Tuning a nanobody against a SnoaL-like protein

The target is a SnoaL-like domain-containing protein from an Actinomycetes bacterium: MTAEFSAVEAARECLDMIQAFDIAGAAGRFAPEGVLELPMRPEPLPRQLRGADIEKFMRLLPKLFARLDFVERRYHQSTTPTSAVVEYRGDAVTHTGKPYLNTYIGVFEFDDQGRVLLWREYFDPLVLQQTFAD

The starting nanobody, numbered sequentially along the chain: QVQLQESGGGLVQAGGSLRLSCAASGNISSIFVMGWYRQAPGKEREFVAAIAPLDYTHYADSVKGRFTISRDNAKNTVYLQMNSLKPEDTAVYYCASDNNEYWGQGTQVTVSS

Folding the sequences together gives this model.
């Protein structure tokens, strides 16, 4: 038993890996049954990703952005020890120099080994669409 | 203000191939994602495939490895290459975009045994 597991620290590590574009590291944090959920994604794109689809999606990030920073992070520990919520802002620039500024809430749930069972990420999809529109 | 028009449907024998096209016109700069749905008689409409910027694609499990979605940005057209067709693929295929706000009229695909 590890009395020192911190859902907040585990969530921070996930965000740090994405920010560093360590995609293999970030995707590797998921349990085999883990889900990346993106409720604001425009259909017909899927809003729940599992297995190899998680890494496939995450590998878009370094193709979209030259730099992606997660700033103003506010971590909230759930009364469930293996769960946390993070409020944060995305501060990024595209490869063509266009700024991308978004607001996120991430809900994290972990298994008893500290692997991600759920990462539900809310963001403003209009900001994303407008950034990558002509 | 976007119009979507499907074409390429028809009758094909099982094991055969067919390529569907979806041409977009109007205010096409507002389109972020396009995809295909299908609906067989008496069944619910189901997702088939989607494509988004940087050629990010996603497929329903039932068509993975057999169907390929692609696009030609110069022609504002999305394609669905359907290989190894089965009678179960028989349906009206609809093109859709951006939260399913825009739809085509549909094109019939019939796969005979």
């Amino acid at each position: 038993m590890t009395a020192e597991f911190s859902a907040v620290e585990a969530a921070r590590e996930c965000l740090d890996m994405i920010q560093a574009f360590d995609i293999a590291g970030a995707a590797g944090r998921f349990a085999p049954e883990g889900v990346l959920e993106l409720p604001m994604r425009p259909e017909p794109l899927p809003r729940q990703l599992r297995g190899a689809d998680i890494e496939k999606f995450m590998r878009l990030l370094p193709k979209l952005f030259a730099r992606l920073d997660f700033v103003e992070r506010r971590y909230h520990q759930s009364t469930t020890p293996t769960s946390a919520v993070v409020e944060y802002r995305g501060d990024a620039v595209t490869h063509t120099g266009k700024p991308y500024l978004n607001t996120y809430i991430g809900v994290f749930e972990f298994d008893d080994q500290g692997r991600v069972l759920l990462w539900r990420e809310y963001f403003d999809p209009l900001v994303l669409q407008q950034t990558f529109a002509d | 203000q976007v119009q979507l028009q499907e074409s390429g449907g028809g009758l094909v024998q099982a094991g055969g191939s067919l390529r569907l096209s979806c041409a977009a016109s109007g205010n096409i700069s507002s389109i972020f994602v396009m995809g295909w749905y299908r609906q067989a008689p008496g069944k619910e409409r189901e997702f088939v495939a989607a494509i988004a910027p940087l050629d990010y694609t996603h497929y329903a499990d039932s068509v993975k490895g057999r169907f390929t979605i692609s696009r030609d940005n110069a022609k504002n057209t999305v394609y669905l290459q359907m290989n190894s067709l089965k009678p179960e693929d028989t349906a009206v295929y609809y093109c859709a975009s951006d939260n399913n706000e825009y739809w085509g009229q549909g094109t019939q695909v019939t796969v005979s045994s």

Every structure and binding effect here is computed by a prediction model, not measured.

Q: Binder His58, in CDR2, rests against target Pro46 and Asp53. What does p.His58Glu do?

A: It is predicted to boost binding greatly and becomes the current lead. Glu58 keeps the target Pro46 contact and forms a salt bridge with target Arg41, which binder Tyr56 lets go. The charge pairing probably drives the gain.

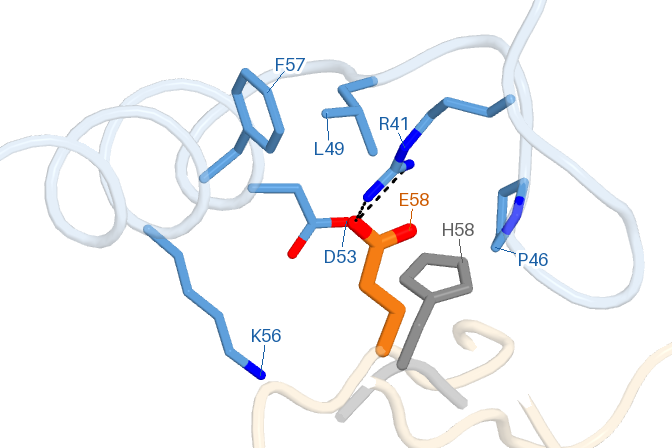
p.His58Glu near target Arg41, Pro46 and Asp53, with the old side chain gray, the new one orange and target residues blue. Only one of the repeated predictions is pictured each time, with dashes for its possible hydrogen bonds; a bond that most other predictions lack is treated as absent in the text.

Q: Binder Tyr56 lies against target Lys56, Phe57 and Leu60, while binder Ser97 in CDR3 grazes target Glu43 and Pro44. How does p.Tyr56Ile/p.Ser97Met fare?

A: It is a far poorer predicted binder than the current lead, with no reliable docking. Losing the broad aromatic ring may matter, but either mutation could be responsible.

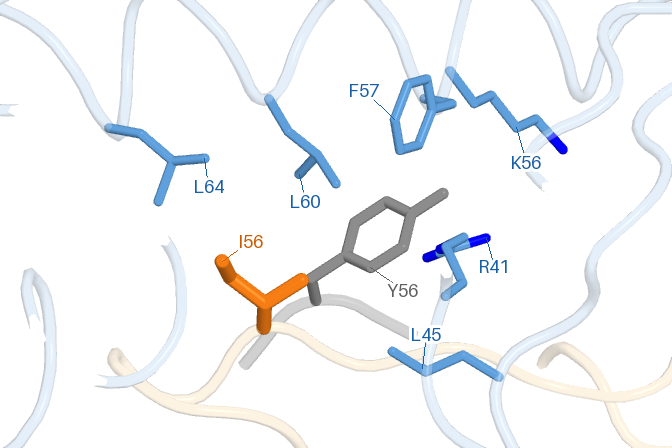
p.Tyr56Ile beside target Lys56, Phe57 and Leu60.

Q: In CDR1, binder Val33 touches target Pro42, Pro44 and Leu45. What comes of p.Val33Ala?

A: This step is expected to enhance affinity and is carried forward. Ala33 retains only target Leu45, but binder Phe32 now reaches target Phe132 and Ala133. The smaller side chain may let its aromatic neighbor settle closer.

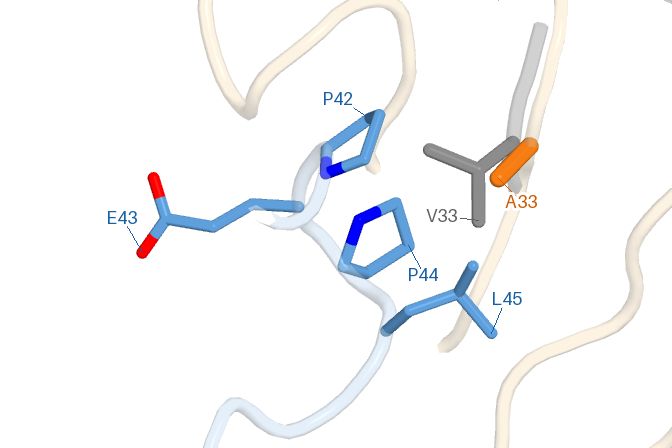
p.Val33Ala against target Pro42, Pro44 and Leu45.

Q: Binder Pro53 in CDR2 meets target Phe132, and binder Asn100 in CDR3 meets target Glu43. What about p.Pro53Ile/p.Asn100Leu?

A: The pair is predicted to diminish binding and is dropped. Ile53 adds target Leu64 and Leu100 adds target Pro44, while binder Phe32 loses target Ala133. These mostly added contacts do not explain the decline.

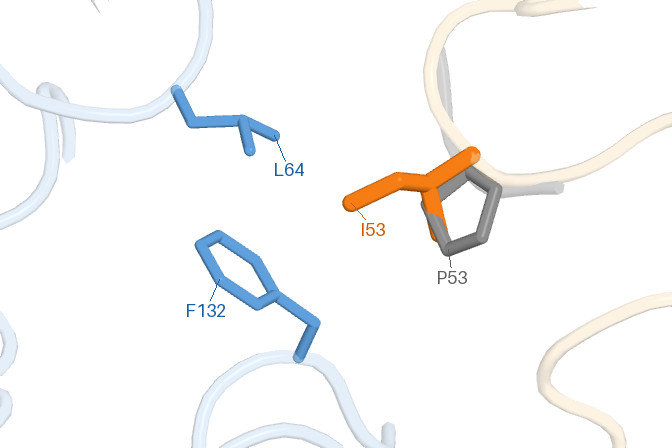
p.Pro53Ile next to target Leu64 and Phe132.

Q: Binder Glu58 pairs with target Arg41 and touches target Pro46. What happens with p.Glu58Leu?

A: Expected affinity is sharply reduced, and the model cannot place the binder with confidence. Leucine is similar in size but uncharged, so the missing salt bridge is the likely cause.

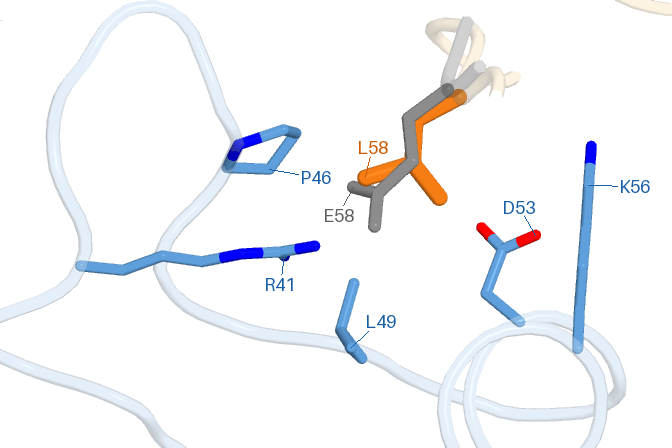
p.Glu58Leu near target Arg41 and Pro46.

Q: Binder Ile31 in CDR1 brushes target Ala133, and binder Ala52 in CDR2 sits on target Leu45. How does p.Ile31Ser/p.Ala52Gly compare?

A: It is a better predicted binder and takes over as the current lead. Ser31 has no lasting contact and Gly52 hardly reaches target Leu45, but binder Phe32 gains that leucine and binder Asn99 hydrogen bonds to target Arg47. Less bulk may allow a closer fit, though neither mutation can be credited alone.

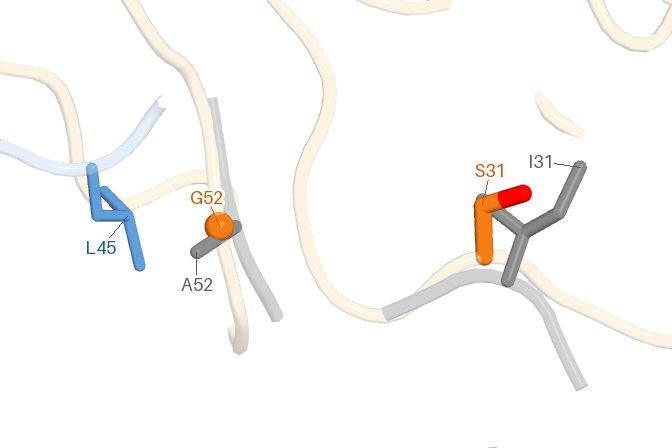
The 52 position of p.Ile31Ser/p.Ala52Gly, with target Leu45.

Q: Binder Ser30 in CDR1 touches target Asp134, and binder Ser97 skims target Pro44. What follows from p.Ser30Asp/p.Ser97Tyr?

A: Binding is predicted to diminish greatly. Neither new residue holds a contact, and binder Phe32 loses target Pro42, Leu45 and Leu128. Repulsion from target Asp134 or the tyrosine's bulk could be shifting the binder.

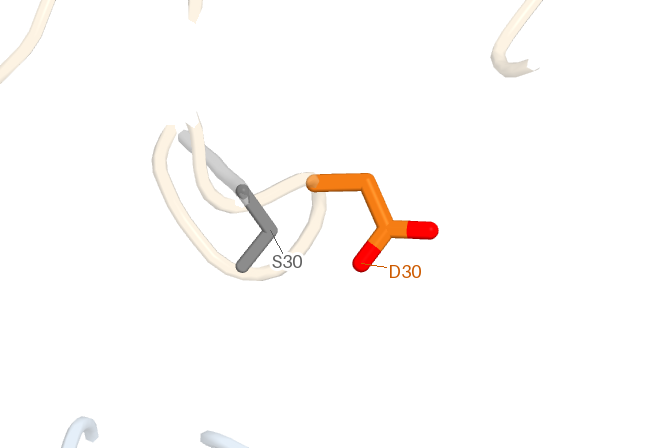
p.Ser30Asp, with the old binder overlaid on the new pose and no target residue close enough to draw.

Q: Binder Leu54 in CDR2 nestles against target Leu60, Lys63 and Leu64. Does p.Leu54Ile matter?

A: Predicted binding is essentially unchanged, and the current lead stays. Ile54 touches the same residues, suggesting that this helical patch accepts either hydrophobic shape.

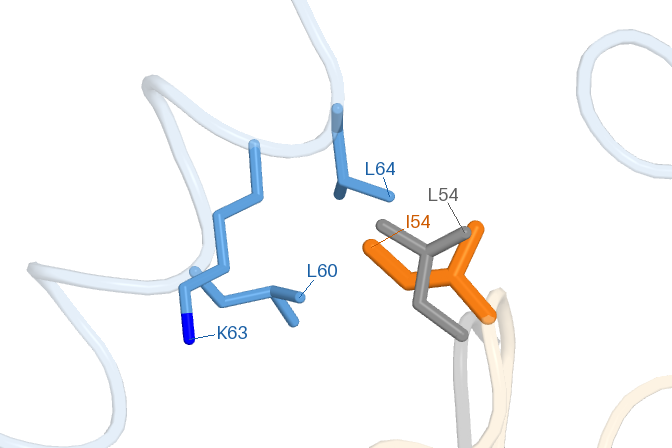
p.Leu54Ile against target Leu60, Lys63 and Leu64.

Q: Binder Thr57 in CDR2 hydrogen bonds to target Lys56 through both backbone and side chain. What does p.Thr57Ser change?

A: Expected affinity holds about level, so threonine is kept. Ser57 retains only the backbone bond, which implies that the side-chain bond adds little.

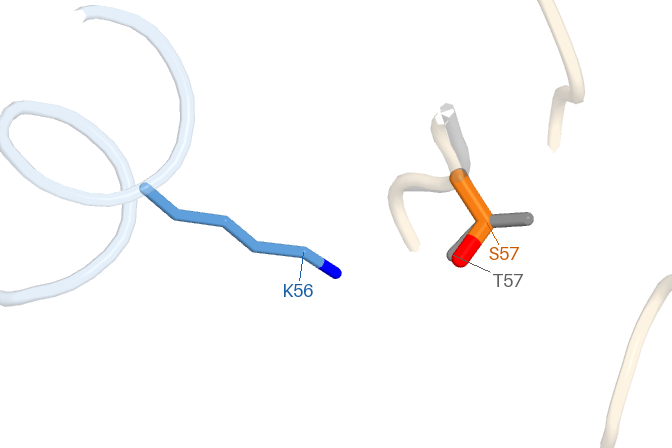
p.Thr57Ser beside target Lys56.

Q: Binder Glu58 bridges to target Arg41, close to target Pro46 and Asp53, and binder Asn100 contacts target Glu43. Where does p.Glu58Phe/p.Asn100Leu land?

A: It is a much poorer predicted binder. Phe58 covers target Pro46, Leu49 and Asp53, and Leu100 again adds target Pro44. Hydrophobic contact apparently cannot replace the salt bridge, although Leu100 may share the blame.

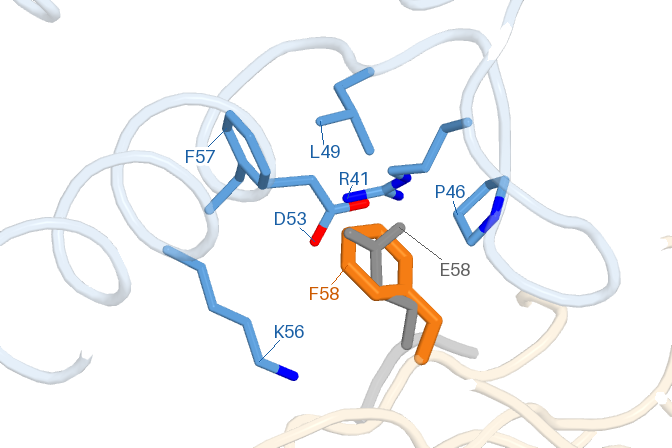
p.Glu58Phe among target Arg41, Pro46, Leu49 and Asp53.

Q: Binder Gly52 makes only faint contact with target Leu45. What is the effect of p.Gly52Trp?

A: The mutation is expected to reduce affinity severely. Trp52 reaches target Leu45, Phe57, Leu60 and Leu64, but binder Ala50 and Tyr56 both lose target Leu45. The large ring probably crowds out its neighbors.

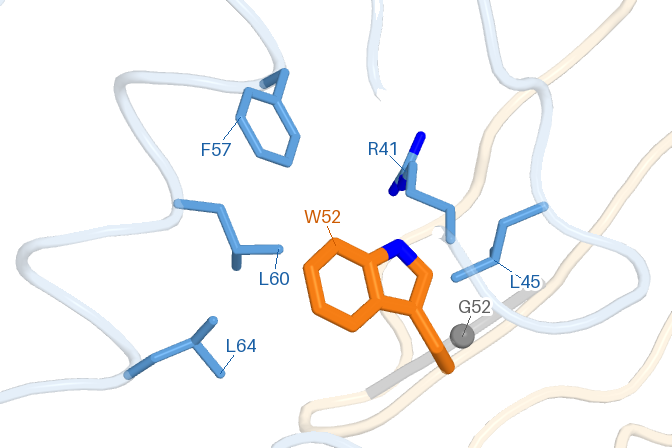
p.Gly52Trp among target Leu45, Phe57, Leu60 and Leu64.

Q: Binder Asn99 in CDR3 hydrogen bonds to target Arg47 and to the backbone of target Glu43. How does p.Asn99Asp do?

A: Predicted binding diminishes steeply, and no dependable complex emerges. Aspartate lacks the amide that can donate a hydrogen bond to the target backbone, and it brings negative charge near target Glu43. Either could explain the loss.

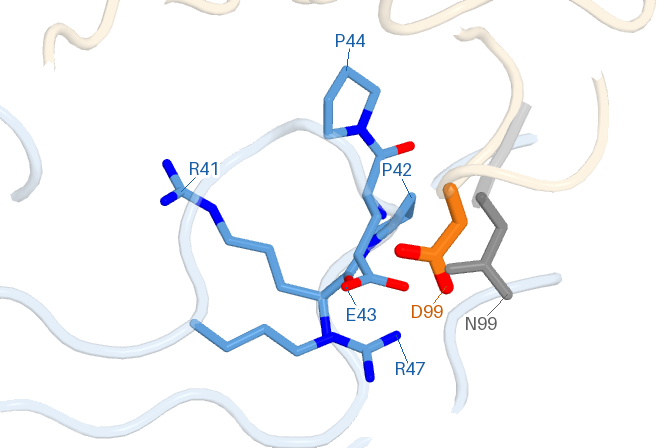
p.Asn99Asp overlaid on the earlier pose, near target Glu43 and Arg47.

Q: Binder Ser30 leans on target Asp134. What results from p.Ser30Gly?

A: The variant is a comparable predicted binder and is not adopted. Gly30 loses the contact, which thus seems dispensable, and binder Asn99 trades its bond to target Arg47 for one to target Gln129.

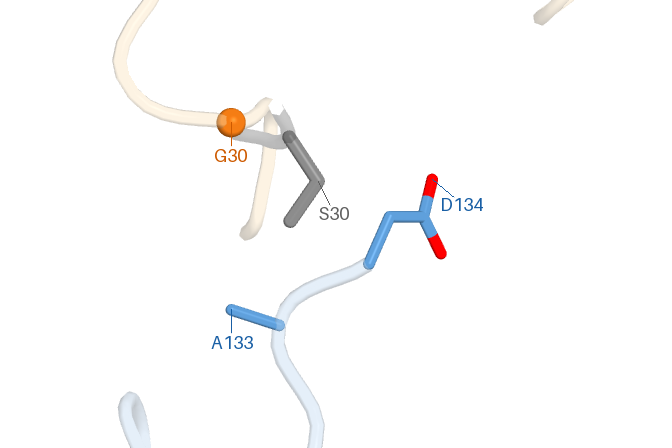
p.Ser30Gly near target Ala133 and Asp134.

Q: Binder Gly35 in CDR1 just reaches target Pro44, and binder Ala50 in CDR2 presses on target Pro44 and Leu45. What does p.Gly35His/p.Ala50Val bring?

A: Affinity is expected to fall a long way, and the binder's placement becomes uncertain. Both mutations add bulk against the same target loop, so one or both may obstruct it.

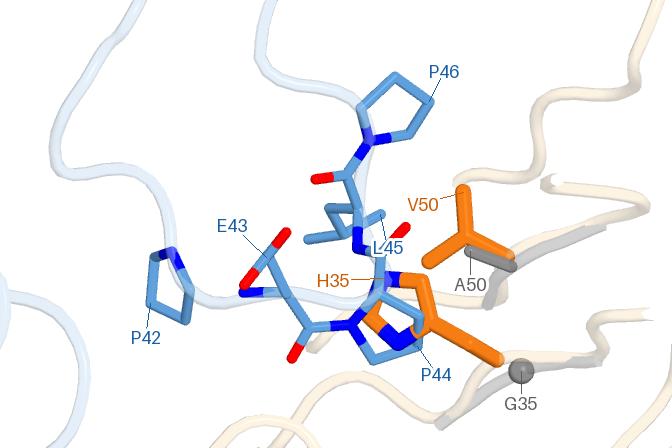
p.Gly35His/p.Ala50Val overlaid on the earlier pose, by target Pro44 and Leu45.

Q: Binder Tyr56 spans target Leu45, Lys56, Phe57 and Leu60, while binder Glu58 holds target Arg41. How about p.Tyr56His/p.Glu58Leu?

A: This is a far poorer predicted binder, without a trustworthy pose. Leu58 alone had a similar effect earlier, so the step says little about His56.

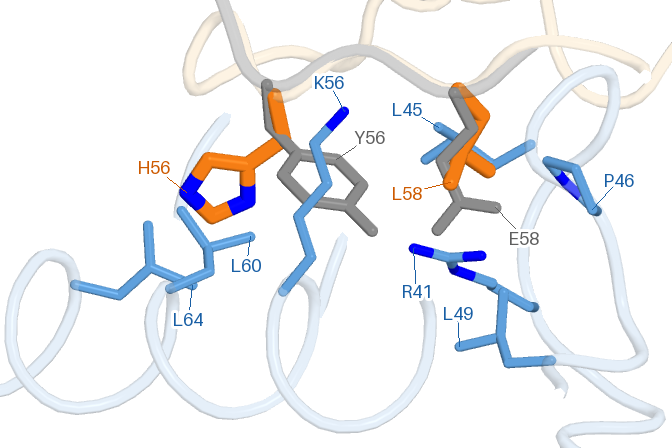
p.Tyr56His/p.Glu58Leu overlaid on the earlier pose, near target Arg41, Leu45 and Leu60.

Q: Binder Glu58 forms its salt bridge with target Arg41 while lying on target Pro46. What does p.Glu58Asp do?

A: It is predicted to diminish binding heavily. Asp58 still touches target Pro46 and remains near the like-charged target Asp53, but the bridge is gone. One methylene shorter, it probably cannot reach the arginine.

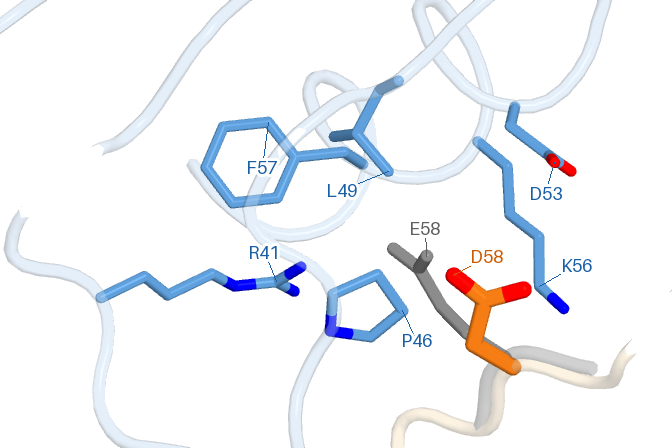
p.Glu58Asp near target Arg41, Pro46 and Asp53.

Q: Binder Ala50 contacts target Pro44 and Leu45, and binder Leu54 contacts target Leu60, Lys63 and Leu64. How does p.Ala50Tyr/p.Leu54Met turn out?

A: The pair is expected to reduce affinity greatly, and the docking is unreliable. Tyrosine is the bigger change in size and so the likelier cause, but this step cannot separate the mutations.

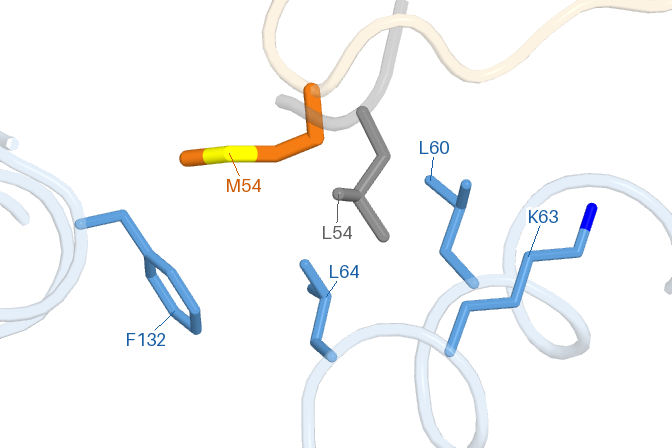
p.Leu54Met beside target Leu60, Lys63 and Leu64.

Q: With binder Ala50 set against target Pro44 and Leu45, what does p.Ala50Tyr do alone?

A: It too is a much poorer predicted binder, with no convincing pose. Tyr50 is therefore enough to cause such a loss, probably because the target loop leaves no room for a ring.

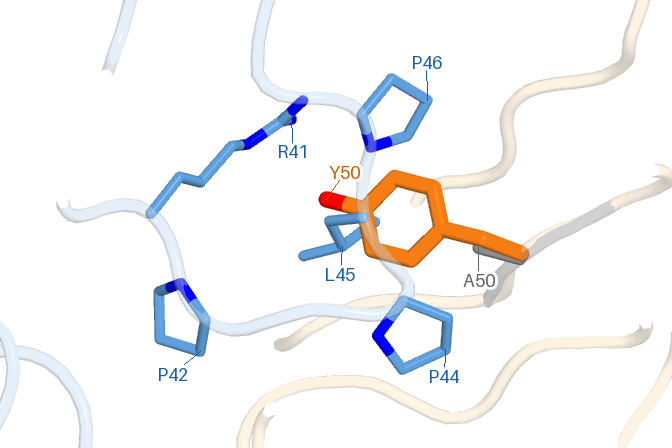
p.Ala50Tyr overlaid on the earlier pose, at target Pro44 and Leu45.

The best design carries p.Ile31Ser/p.Val33Ala/p.Ala52Gly/p.His58Glu and is a far better predicted binder than the start, with a confidently modelled interface: QVQLQESGGGLVQAGGSLRLSCAASGNISSSFAMGWYRQAPGKEREFVAAIGPLDYTEYADSVKGRFTISRDNAKNTVYLQMNSLKPEDTAVYYCASDNNEYWGQGTQVTVSS

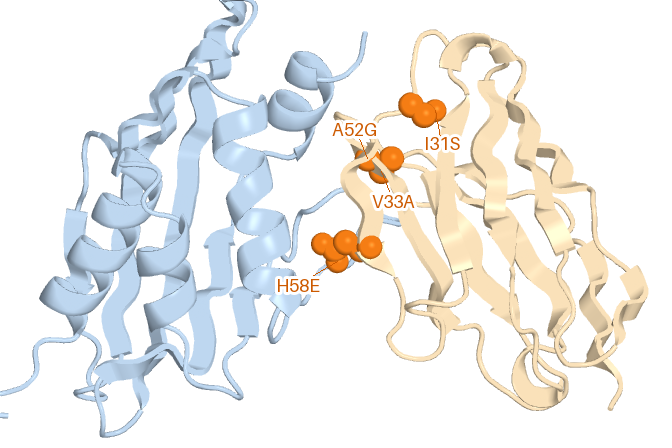
The final complex, with the target pale blue, the binder pale orange and side chains that differ from the start as orange spheres.

The predictions favor a binder that fits closely around the target loop from Arg41 to Arg47. At binder position 58 they favor glutamate, which has both the charge and the length to pair with target Arg41. At binder 99 they prefer asparagine to aspartate for hydrogen bonding to the backbone of target Glu43. Small residues at binder 33, 50 and 52 appear to make room for target Pro44 and Leu45.

Around that loop, the modelled interface relies on hydrophobic side chains. Binder Phe32 reaches target Leu128 and Phe132, binder Tyr56 covers target Phe57 and Leu60, and either leucine or isoleucine at binder 54 suits target Leu60 and Leu64. Binder 30 tolerates glycine, and binder 57 tolerates serine.

The predictions argue against giving up the salt bridge to target Arg41, putting a negative charge at binder 99, or placing large rings at binder 50 or 52. Enlarging binder 35 or 97 and replacing binder Tyr56 also look risky, though those mutations were only tried alongside others.